Side-chain replacements in a minibinder against an LPS-assembly lipoprotein

The target was an LPS-assembly lipoprotein from Rhodobacterales, or possibly one domain of it.

Target sequence: MWWRRATEALVGWVKPNLRRATRWVAPALLLAACGFAPLYGPGGPGDTLHGQIEIAEPTTENEFEFVARVETRLGRAAAAPMRLDYTITTRSDGLAITADQETQRYNLIGEVRYQVTDTTTGNVLSTGQTNSFTSFSATGTTVATTTAERDARKRLMVILADQAVTHLLASAETFLP

Starting binder sequence: REILREALEILAQQLQQNIELFQRFQEEMRENGLEDNEEDREAIERMREMIIQQLRQIIPLVEILRAA

Backbone model:
């Protein structure tokens, strides 16, 4: 009886404790996702969208990292029937600020707004938005902190790109011919 | 559909990493005795809200996979 309640608490995160539920949400989602399918293969990325979307040329390092990840997942395309345009914004919030007003950690927040258009007609086929965060430590040397920030920005762009790709794949049936 | 499933697994792993980061940050704050700092409490609340928001975005996508 007692052991089964603990097991169900692991699955039923919403009811007994919201703070505990936050702790266990990701494992539950992973288990649910795996329960629908066998282990994924090294497989073809984006079978329904592969090579179908030309991605706007990046002009900043953030955009370059975002585009590189999207193209890894969806393939590079030229003269594609669809085009992806995007706007990326980022900001940093200080975390773990000491009584002396020293910031020991930063929360790096990012948002991507995107739009898919038909390259022949110019019609908007899909729009969306993703957001996420990562963090880095500010307690090391100046070089270590700068490196940690750069790595965090790269990770954030990968996260945002993966979110965008997943949203596109989930909605593909609504805008593909 | 296998491609969407793989994409969702990646997102779930990324969310799990952010949840672990949040938990480690809370534990670090507790160990250092900073629990009364209002700015850190507000930052923690913002992180929690973002995690919940990310979860709310993923759950419907999982439901789409189950319905297929």
């Amino acid at each position: 009886m007692w052991w089964r309640r603990a097991t169900e608490a692991l699955v039923g995160w919403v009811k007994p404790n919201l703070r505990r539920a936050t702790r266990w949400v990701a494992p539950a989602l992973l288990l649910a996702a795996c329960g629908f399918a066998p282990l994924y293969g090294p497989g073809g990325p984006g079978d329904t969208l592969h090579g179908q979307i030309e991605i706007a040329e990046p002009t900043t390092e953030n955009e370059f990292e975002f585009v590189a990840r999207v193209e890894t997942r969806l393939g590079r395309a030229a003269a594609a029937p669809m085009r992806l345009d995007y706007t990326i914004t980022t900001r940093s919030d200080g975390l773990a600020i000491t009584a002396d007003q020293e910031t020991q950690r930063y929360n790096l927040i990012g948002e991507v707004r995107y739009q898919v258009t038909d390259t022949t007609t110019g019609n908007v086929l899909s729009t969306g938005q993703t957001n996420s965060f990562t963090s880095f430590s500010a307690t090391g040397t100046t070089v270590a902190t700068t490196t940690a920030e750069r790595d965090a920005r790269k990770r954030l762009m990968v996260i945002l790109a993966d979110q965008a790709v997943t949203h596109l794949l989930a909605s593909a049936e609504t805008f593909l011919p | 559909r296998e491609i969407l499933r793989e994409a969702l697994e990646i997102l779930a792993q990324q969310l799990q990493q952010n949840i672990e980061l949040f938990q480690r940050f809370q534990e670090e704050m507790r160990e250092n005795g900073l629990e009364d700092n209002e700015e850190d409490r507000e930052a923690i609340e913002r992180m929690r809200e973002m995690i919940i928001q990310q979860l709310r975005q993923i759950i419907p996508l999982v439901e789409i996979l189950r319905a297929a």

All structures and effects on binding were computational predictions, and none was measured.

1. The sequence containing L8K and L15E was predicted to bind more loosely than the starting design, which remained the baseline. In the binder's first helix, Leu8 had rested against target Thr166, while Leu15 had no stable partner. The candidate could not be placed reliably on the target. Exchanging two leucines for charged residues may have disrupted hydrophobic packing at the interface or within the binder.

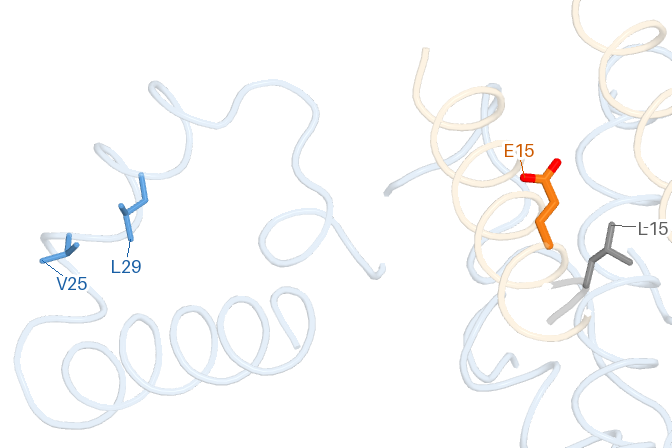
The L15E replacement near target Val25 and Leu29, with the old side chain gray, the new one orange and target residues blue. In every panel, a dashed line is a polar contact in that particular model; the text goes by what most predictions agree on, which may be fewer bonds.

2. Carrying D40N and A43I, the binder improved in predicted binding and became the baseline. In the second helix, Asn40 retained the aspartate's hydrogen bond to the backbone of target Ala96. Ala43 had reached only target Leu95, whereas Ile43 also met Asp93 and Asn107, and the binder shifted so that its Leu34 touched target Ile97. The larger side chain plausibly filled unused space, although neither replacement was tested alone.

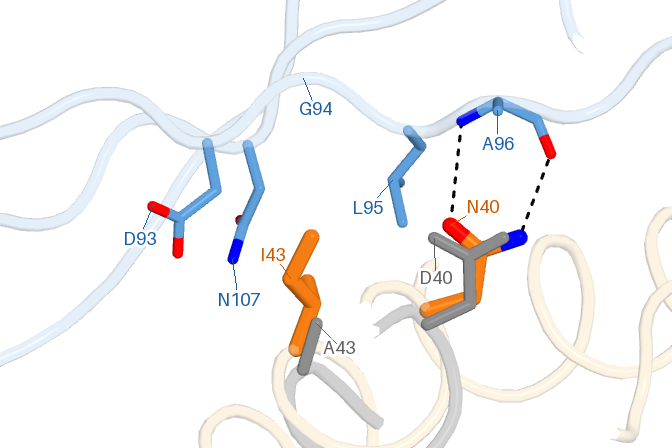
A43I and D40N with target Asp93, Leu95, Ala96 and Asn107, the old binder superimposed on the new pose.

3. For E2Q, N18H and R46Q, the computed verdict was neutral, and the baseline stood. Gln2 gained a contact with target Leu39, and His18 reproduced the asparagine's hydrogen bonds to target Ser132 and the Phe133 backbone. Arg46 had formed a salt bridge with target Asp93 while lying near the like-charged Arg91; Gln46 instead hydrogen-bonded to that arginine. Gains and losses may have cancelled.

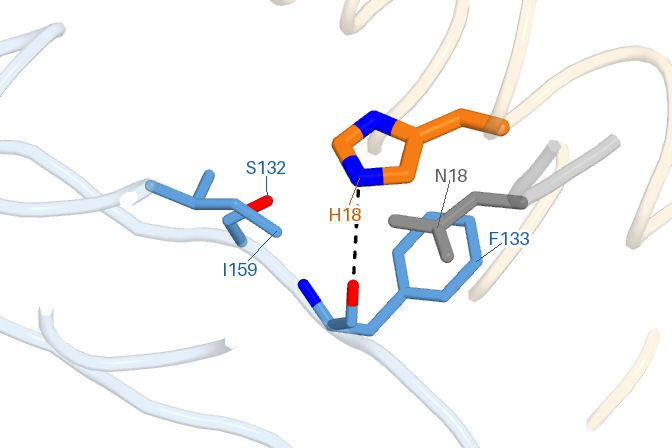
N18H beside target Ser132, Phe133 and Ile159.

4. L11F and E49M were expected to leave affinity intact and were not retained. Leu11 had touched target Asp162, Gln163 and Thr166, of which Phe11 kept only Gln163; position 49 remained without a partner. The binder moved, bringing its Gln57 to target Gln129 and His167, which perhaps offset the ring's narrower contact with the target helix.

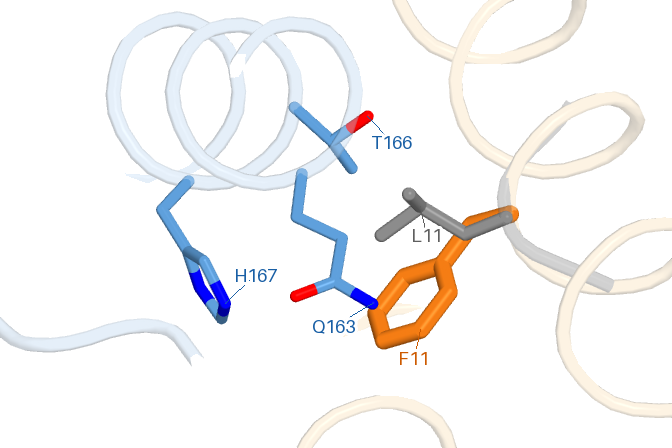
L11F with target Gln163, Thr166 and His167, the old binder superimposed on the new pose.

5. The sequence containing R56M bound with essentially unchanged tightness in the prediction, so the baseline was kept. Although the pose shifted, neither side chain engaged the target consistently, suggesting that the charge at this second-helix position mattered little.

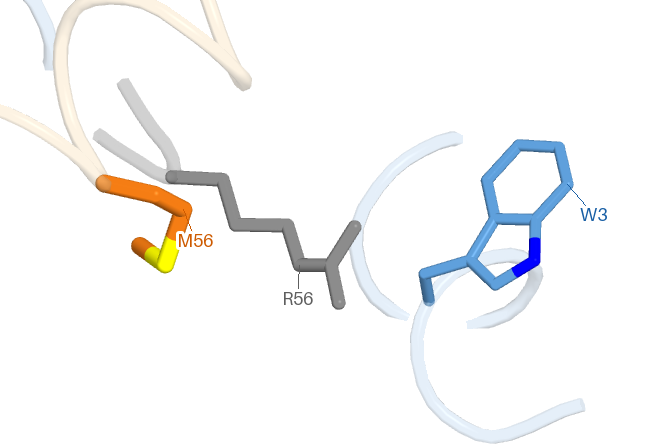
R56M near target Trp3.

6. With E28M and R56F, the binder was impaired in predicted binding, and the candidate was discarded. Glu28, in the first helix, had formed a salt bridge with target Arg105, which methionine cannot supply. No reliable complex emerged for inspection. Since position 56 had tolerated methionine, the lost charge pair was the likelier cause, though harm from Phe56 could not be excluded.

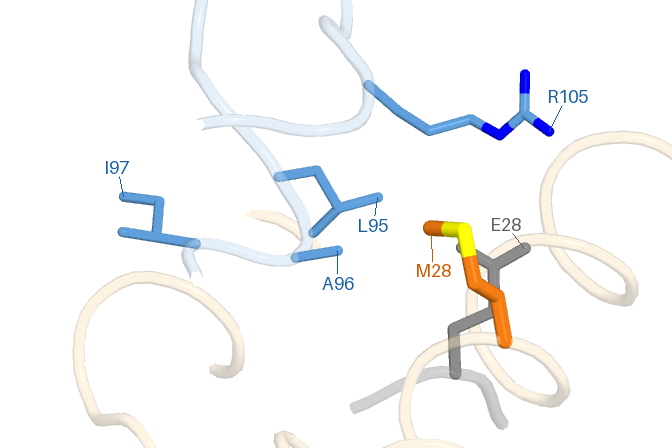
E28M with target Leu95, Ala96, Ile97 and Arg105.

7. The computed verdict on R46Q and Q54N was favorable, and both entered the baseline. Gln46 gave up the salt bridge with target Asp93 but hydrogen-bonded to Arg91 and lay against Ile109. As the pose shifted, position 54 exchanged hydrogen bonds with target Asn131 and Ser132 for one with Gln163. Relief of repulsion between arginines may have helped, but R46Q had also appeared in the neutral third candidate, so it could not be credited alone.

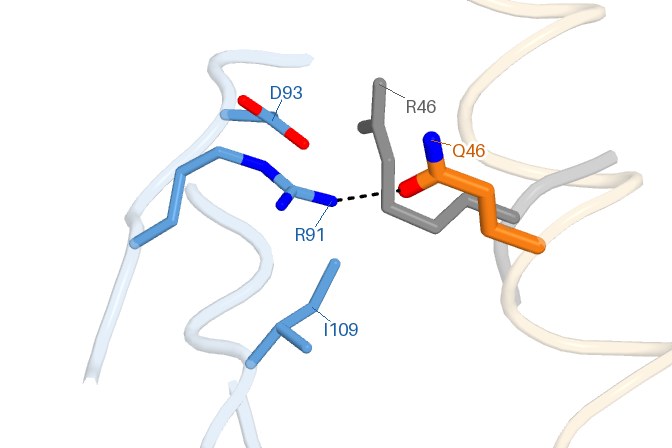
R46Q among target Arg91, Asp93 and Ile109.

8. N54H and E63Q were expected to lower affinity and were dropped. His54 only grazed target Gln163, to which Asn54 had hydrogen-bonded, and in the altered pose binder Leu8 left target Thr166. Position 63 had no regular contact in either form, so a poor fit of the bulkier ring seemed the more plausible explanation.

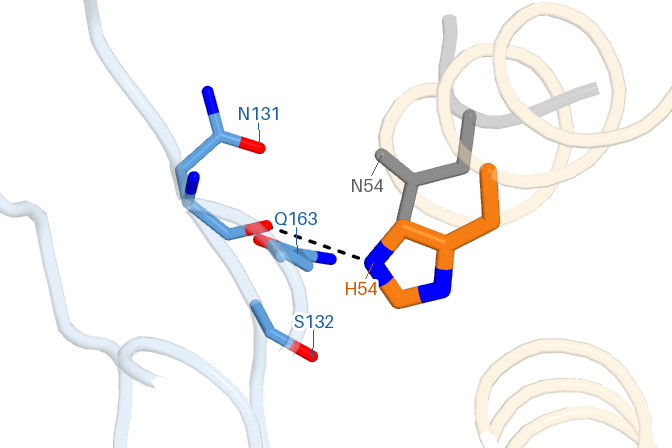
N54H with target Asn131, Ser132 and Gln163.

9. The sequence containing A7Y, F25Y and N40G was modelled as binding more loosely, leaving the baseline in place. Ala7 had touched only target Thr166, while Tyr7 also reached Arg73, Val165 and Leu169; the binder shifted, and its Ile3 lost target Leu169. Tyr25 kept target Leu95 and Arg105 but lost Ser135, and Gly40 forfeited both Leu95 and the hydrogen bond to the Ala96 backbone. Crowding at position 7 or the weakened hold on the target loop could each have contributed.

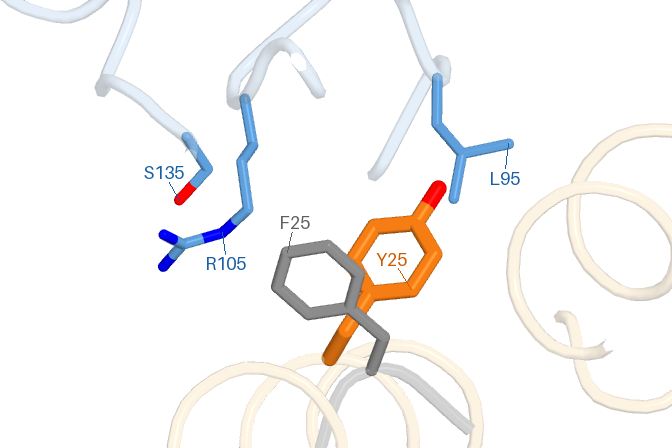
F25Y beside target Leu95, Arg105 and Ser135.

10. Carrying A7G, M50I and Q53A, the binder showed improved predicted binding and became the baseline. Ile50 covered the same target residues as methionine: Ile109, Asn131, Ser132 and Phe133. Gly7 barely reached target Thr166, Ala53 lost a hydrogen bond to target Asn131, and binder Leu8 and Leu61 also lost packing. The contacts did not explain the gain, although a less flexible hydrophobic side chain may have suited the target's strand surface.

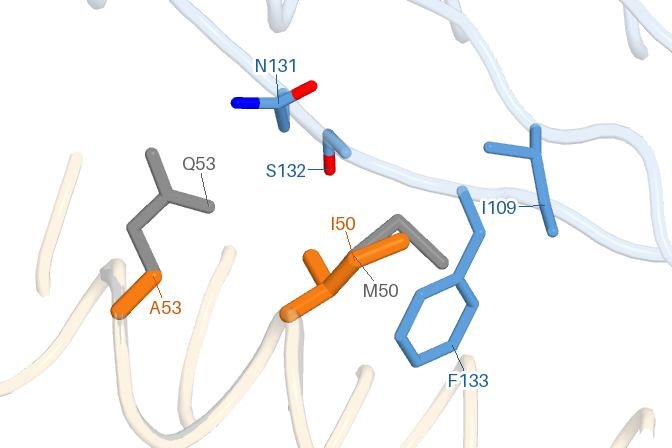
M50I and Q53A with target Ile109, Asn131, Ser132 and Phe133, the old binder superimposed on the new pose.

11. For R1E, I10T and L61F, the predicted verdict was neutral, and none was kept. Position 1 stayed free of the target, and Thr10 preserved the contact with target Asp162. Phe61 settled against target His167 and Ala170, which leucine had only brushed, and binder Leu8 regained target Thr166. This extra packing brought no evident net benefit.

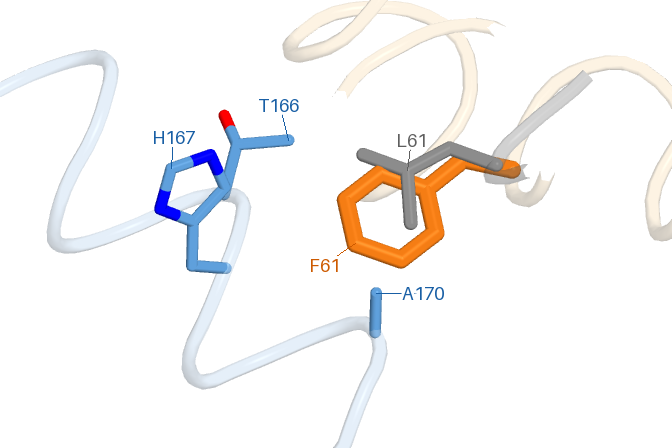
L61F near target Thr166, His167 and Ala170.

12. N32A, E42R and L55A were expected to raise affinity, and all were carried forward. Ala32 traded a hydrogen bond to the backbone of target Ile97 for packing against that residue. Unlike the unpartnered Glu42, Arg42 formed a salt bridge with target Asp93, despite the nearby Arg91. Position 55 stayed off the interface, while a shift added contacts for binder Leu8, Leu21 and Phe25. Restoring a charge partner for target Asp93 was a plausible contributor, though it was not isolated.

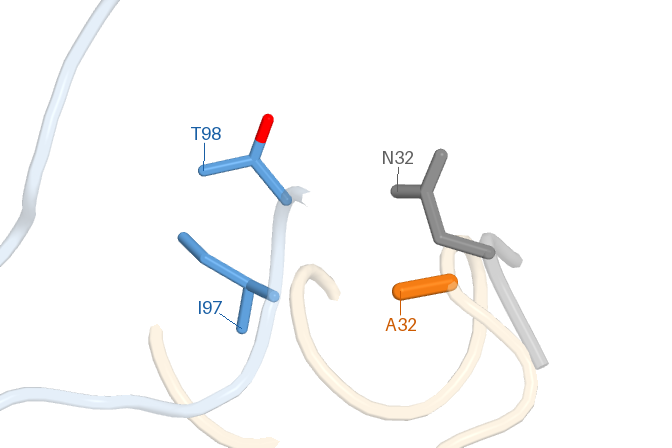
N32A beside target Ile97 and Thr98.

13. The sequence containing I3M, A32L and E39L was predicted to bind far more loosely and was rejected. Met3 still met target Leu169, but Leu32 lost the alanine's contact with target Ile97. Leu39 removed a like-charge pairing with target Asp93 yet scarcely touched Gly94. Binder Leu8, Phe25 and Met29 lost packing on target Thr166, Ser135 and Leu95, respectively. Leucine may have fitted poorly beside the target loop, but the damage could not be assigned to one replacement.

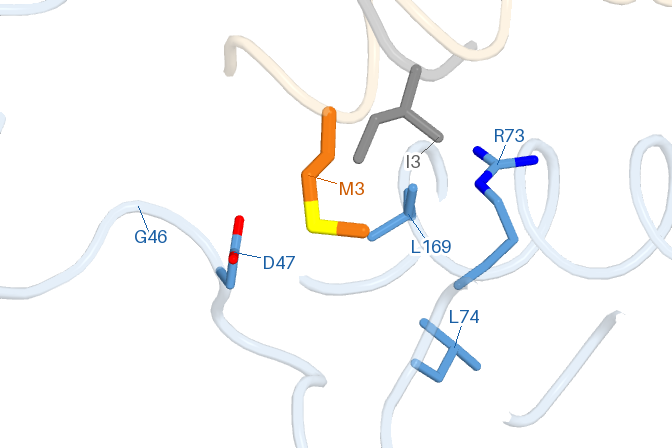
I3M with target Gly46, Asp47, Arg73, Leu74 and Leu169.

14. With L34Y, the binder was impaired in computed binding, and the baseline was unchanged. Leu34, in the loop joining the binder's helices, had lain against target Ala96 and Ile97; tyrosine met Ile97 and Thr98 instead. Binder Ala32 lost target Ile97, and binder Asn54 lost its hydrogen bond to target Gln163. The larger ring probably disturbed the fit between the two loops.

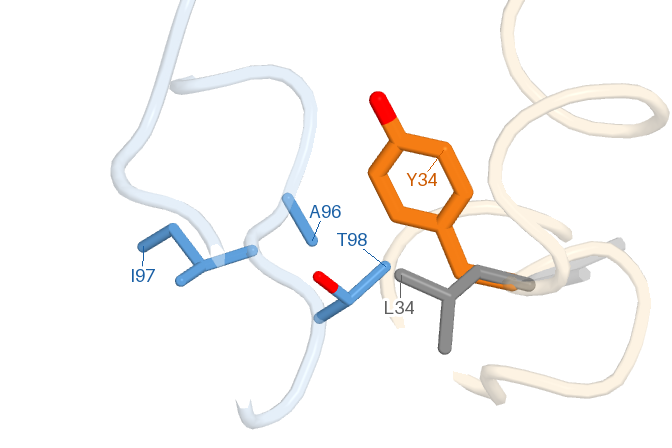
L34Y with target Ala96, Ile97 and Thr98, the old binder superimposed on the new pose.

15. The modelled verdict on R24Q and N37H was neutral, and neither was adopted. Gln24 removed a positive charge near target Arg105. In the binder loop, Asn37 had only skimmed target Ala96, whereas His37 packed there and hydrogen-bonded to Gln101. The bond from binder Asn54 to target Gln163 disappeared, but the contacts left it unclear why the apparent gains yielded nothing.

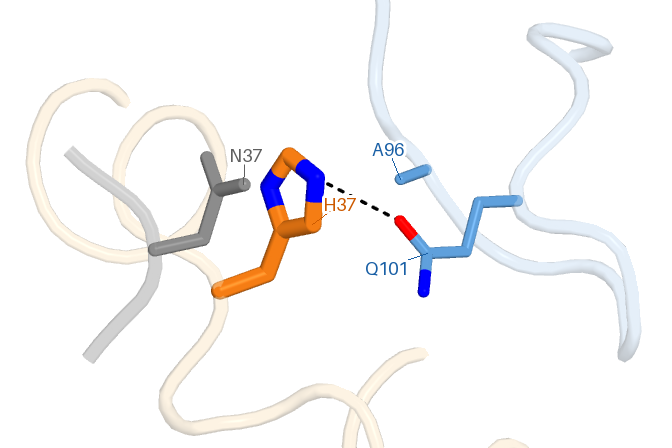
N37H near target Ala96 and Gln101.

16. R1S was expected to raise affinity and was retained. At the binder's amino terminus, arginine had made only glancing contact with target Gly46, as serine did with Leu39. The pose shifted, and binder Asn54 again lost its bond to target Gln163, suggesting that this bond was dispensable. The gain belonged to this single replacement, but its contacts did not account for it.

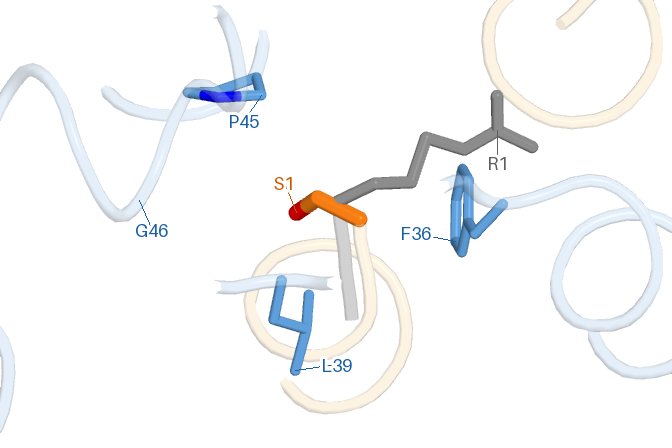
R1S with target Phe36, Leu39, Pro45 and Gly46, the old binder superimposed on the new pose.

This last candidate was the best overall, with a confidently modelled interface and far better predicted binding than the starting design. It carried R1S, A7G, N32A, D40N, E42R, A43I, R46Q, M50I, Q53A, Q54N and L55A.

Final binder sequence: SEILREGLEILAQQLQQNIELFQRFQEEMREAGLEDNEENRRIIEQMREIIIANARQIIPLVEILRAA

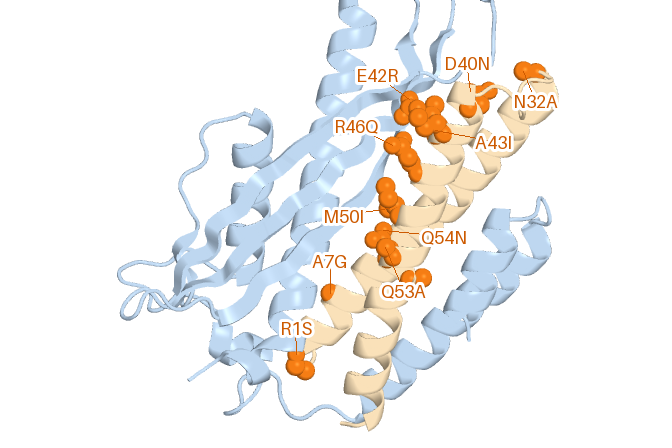
The final complex, with the target pale blue, the binder pale orange and side chains differing from the start as orange spheres.

Taken together, the predictions favored hydrophobic coverage of the target's strands and adjoining loop: binder Phe25, Met29 and Ile43 around target Leu95, and binder Leu21, Met47, Ile50 and Ile51 around target Phe133. Aliphatic side chains at binder positions 3, 4, 8 and 11 lined the target helix from Asp162 to Ala170, while a small residue at 32 and leucine at 34 suited target Ile97. The favored designs also paired binder Glu28 with target Arg105 and binder Arg42 with target Asp93, kept a neutral amide at 46, and used asparagines at 18, 40 and 54 to hydrogen-bond to the target backbone.

The predictions argued most directly against tyrosine at binder position 34. On the less certain evidence of combined replacements, they also disfavored charges at 8 and 15, loss of the acid at 28, glycine at 40, and bulky residues at 7, 32 and 54. Additional contacts alone were an unreliable guide to better predicted binding.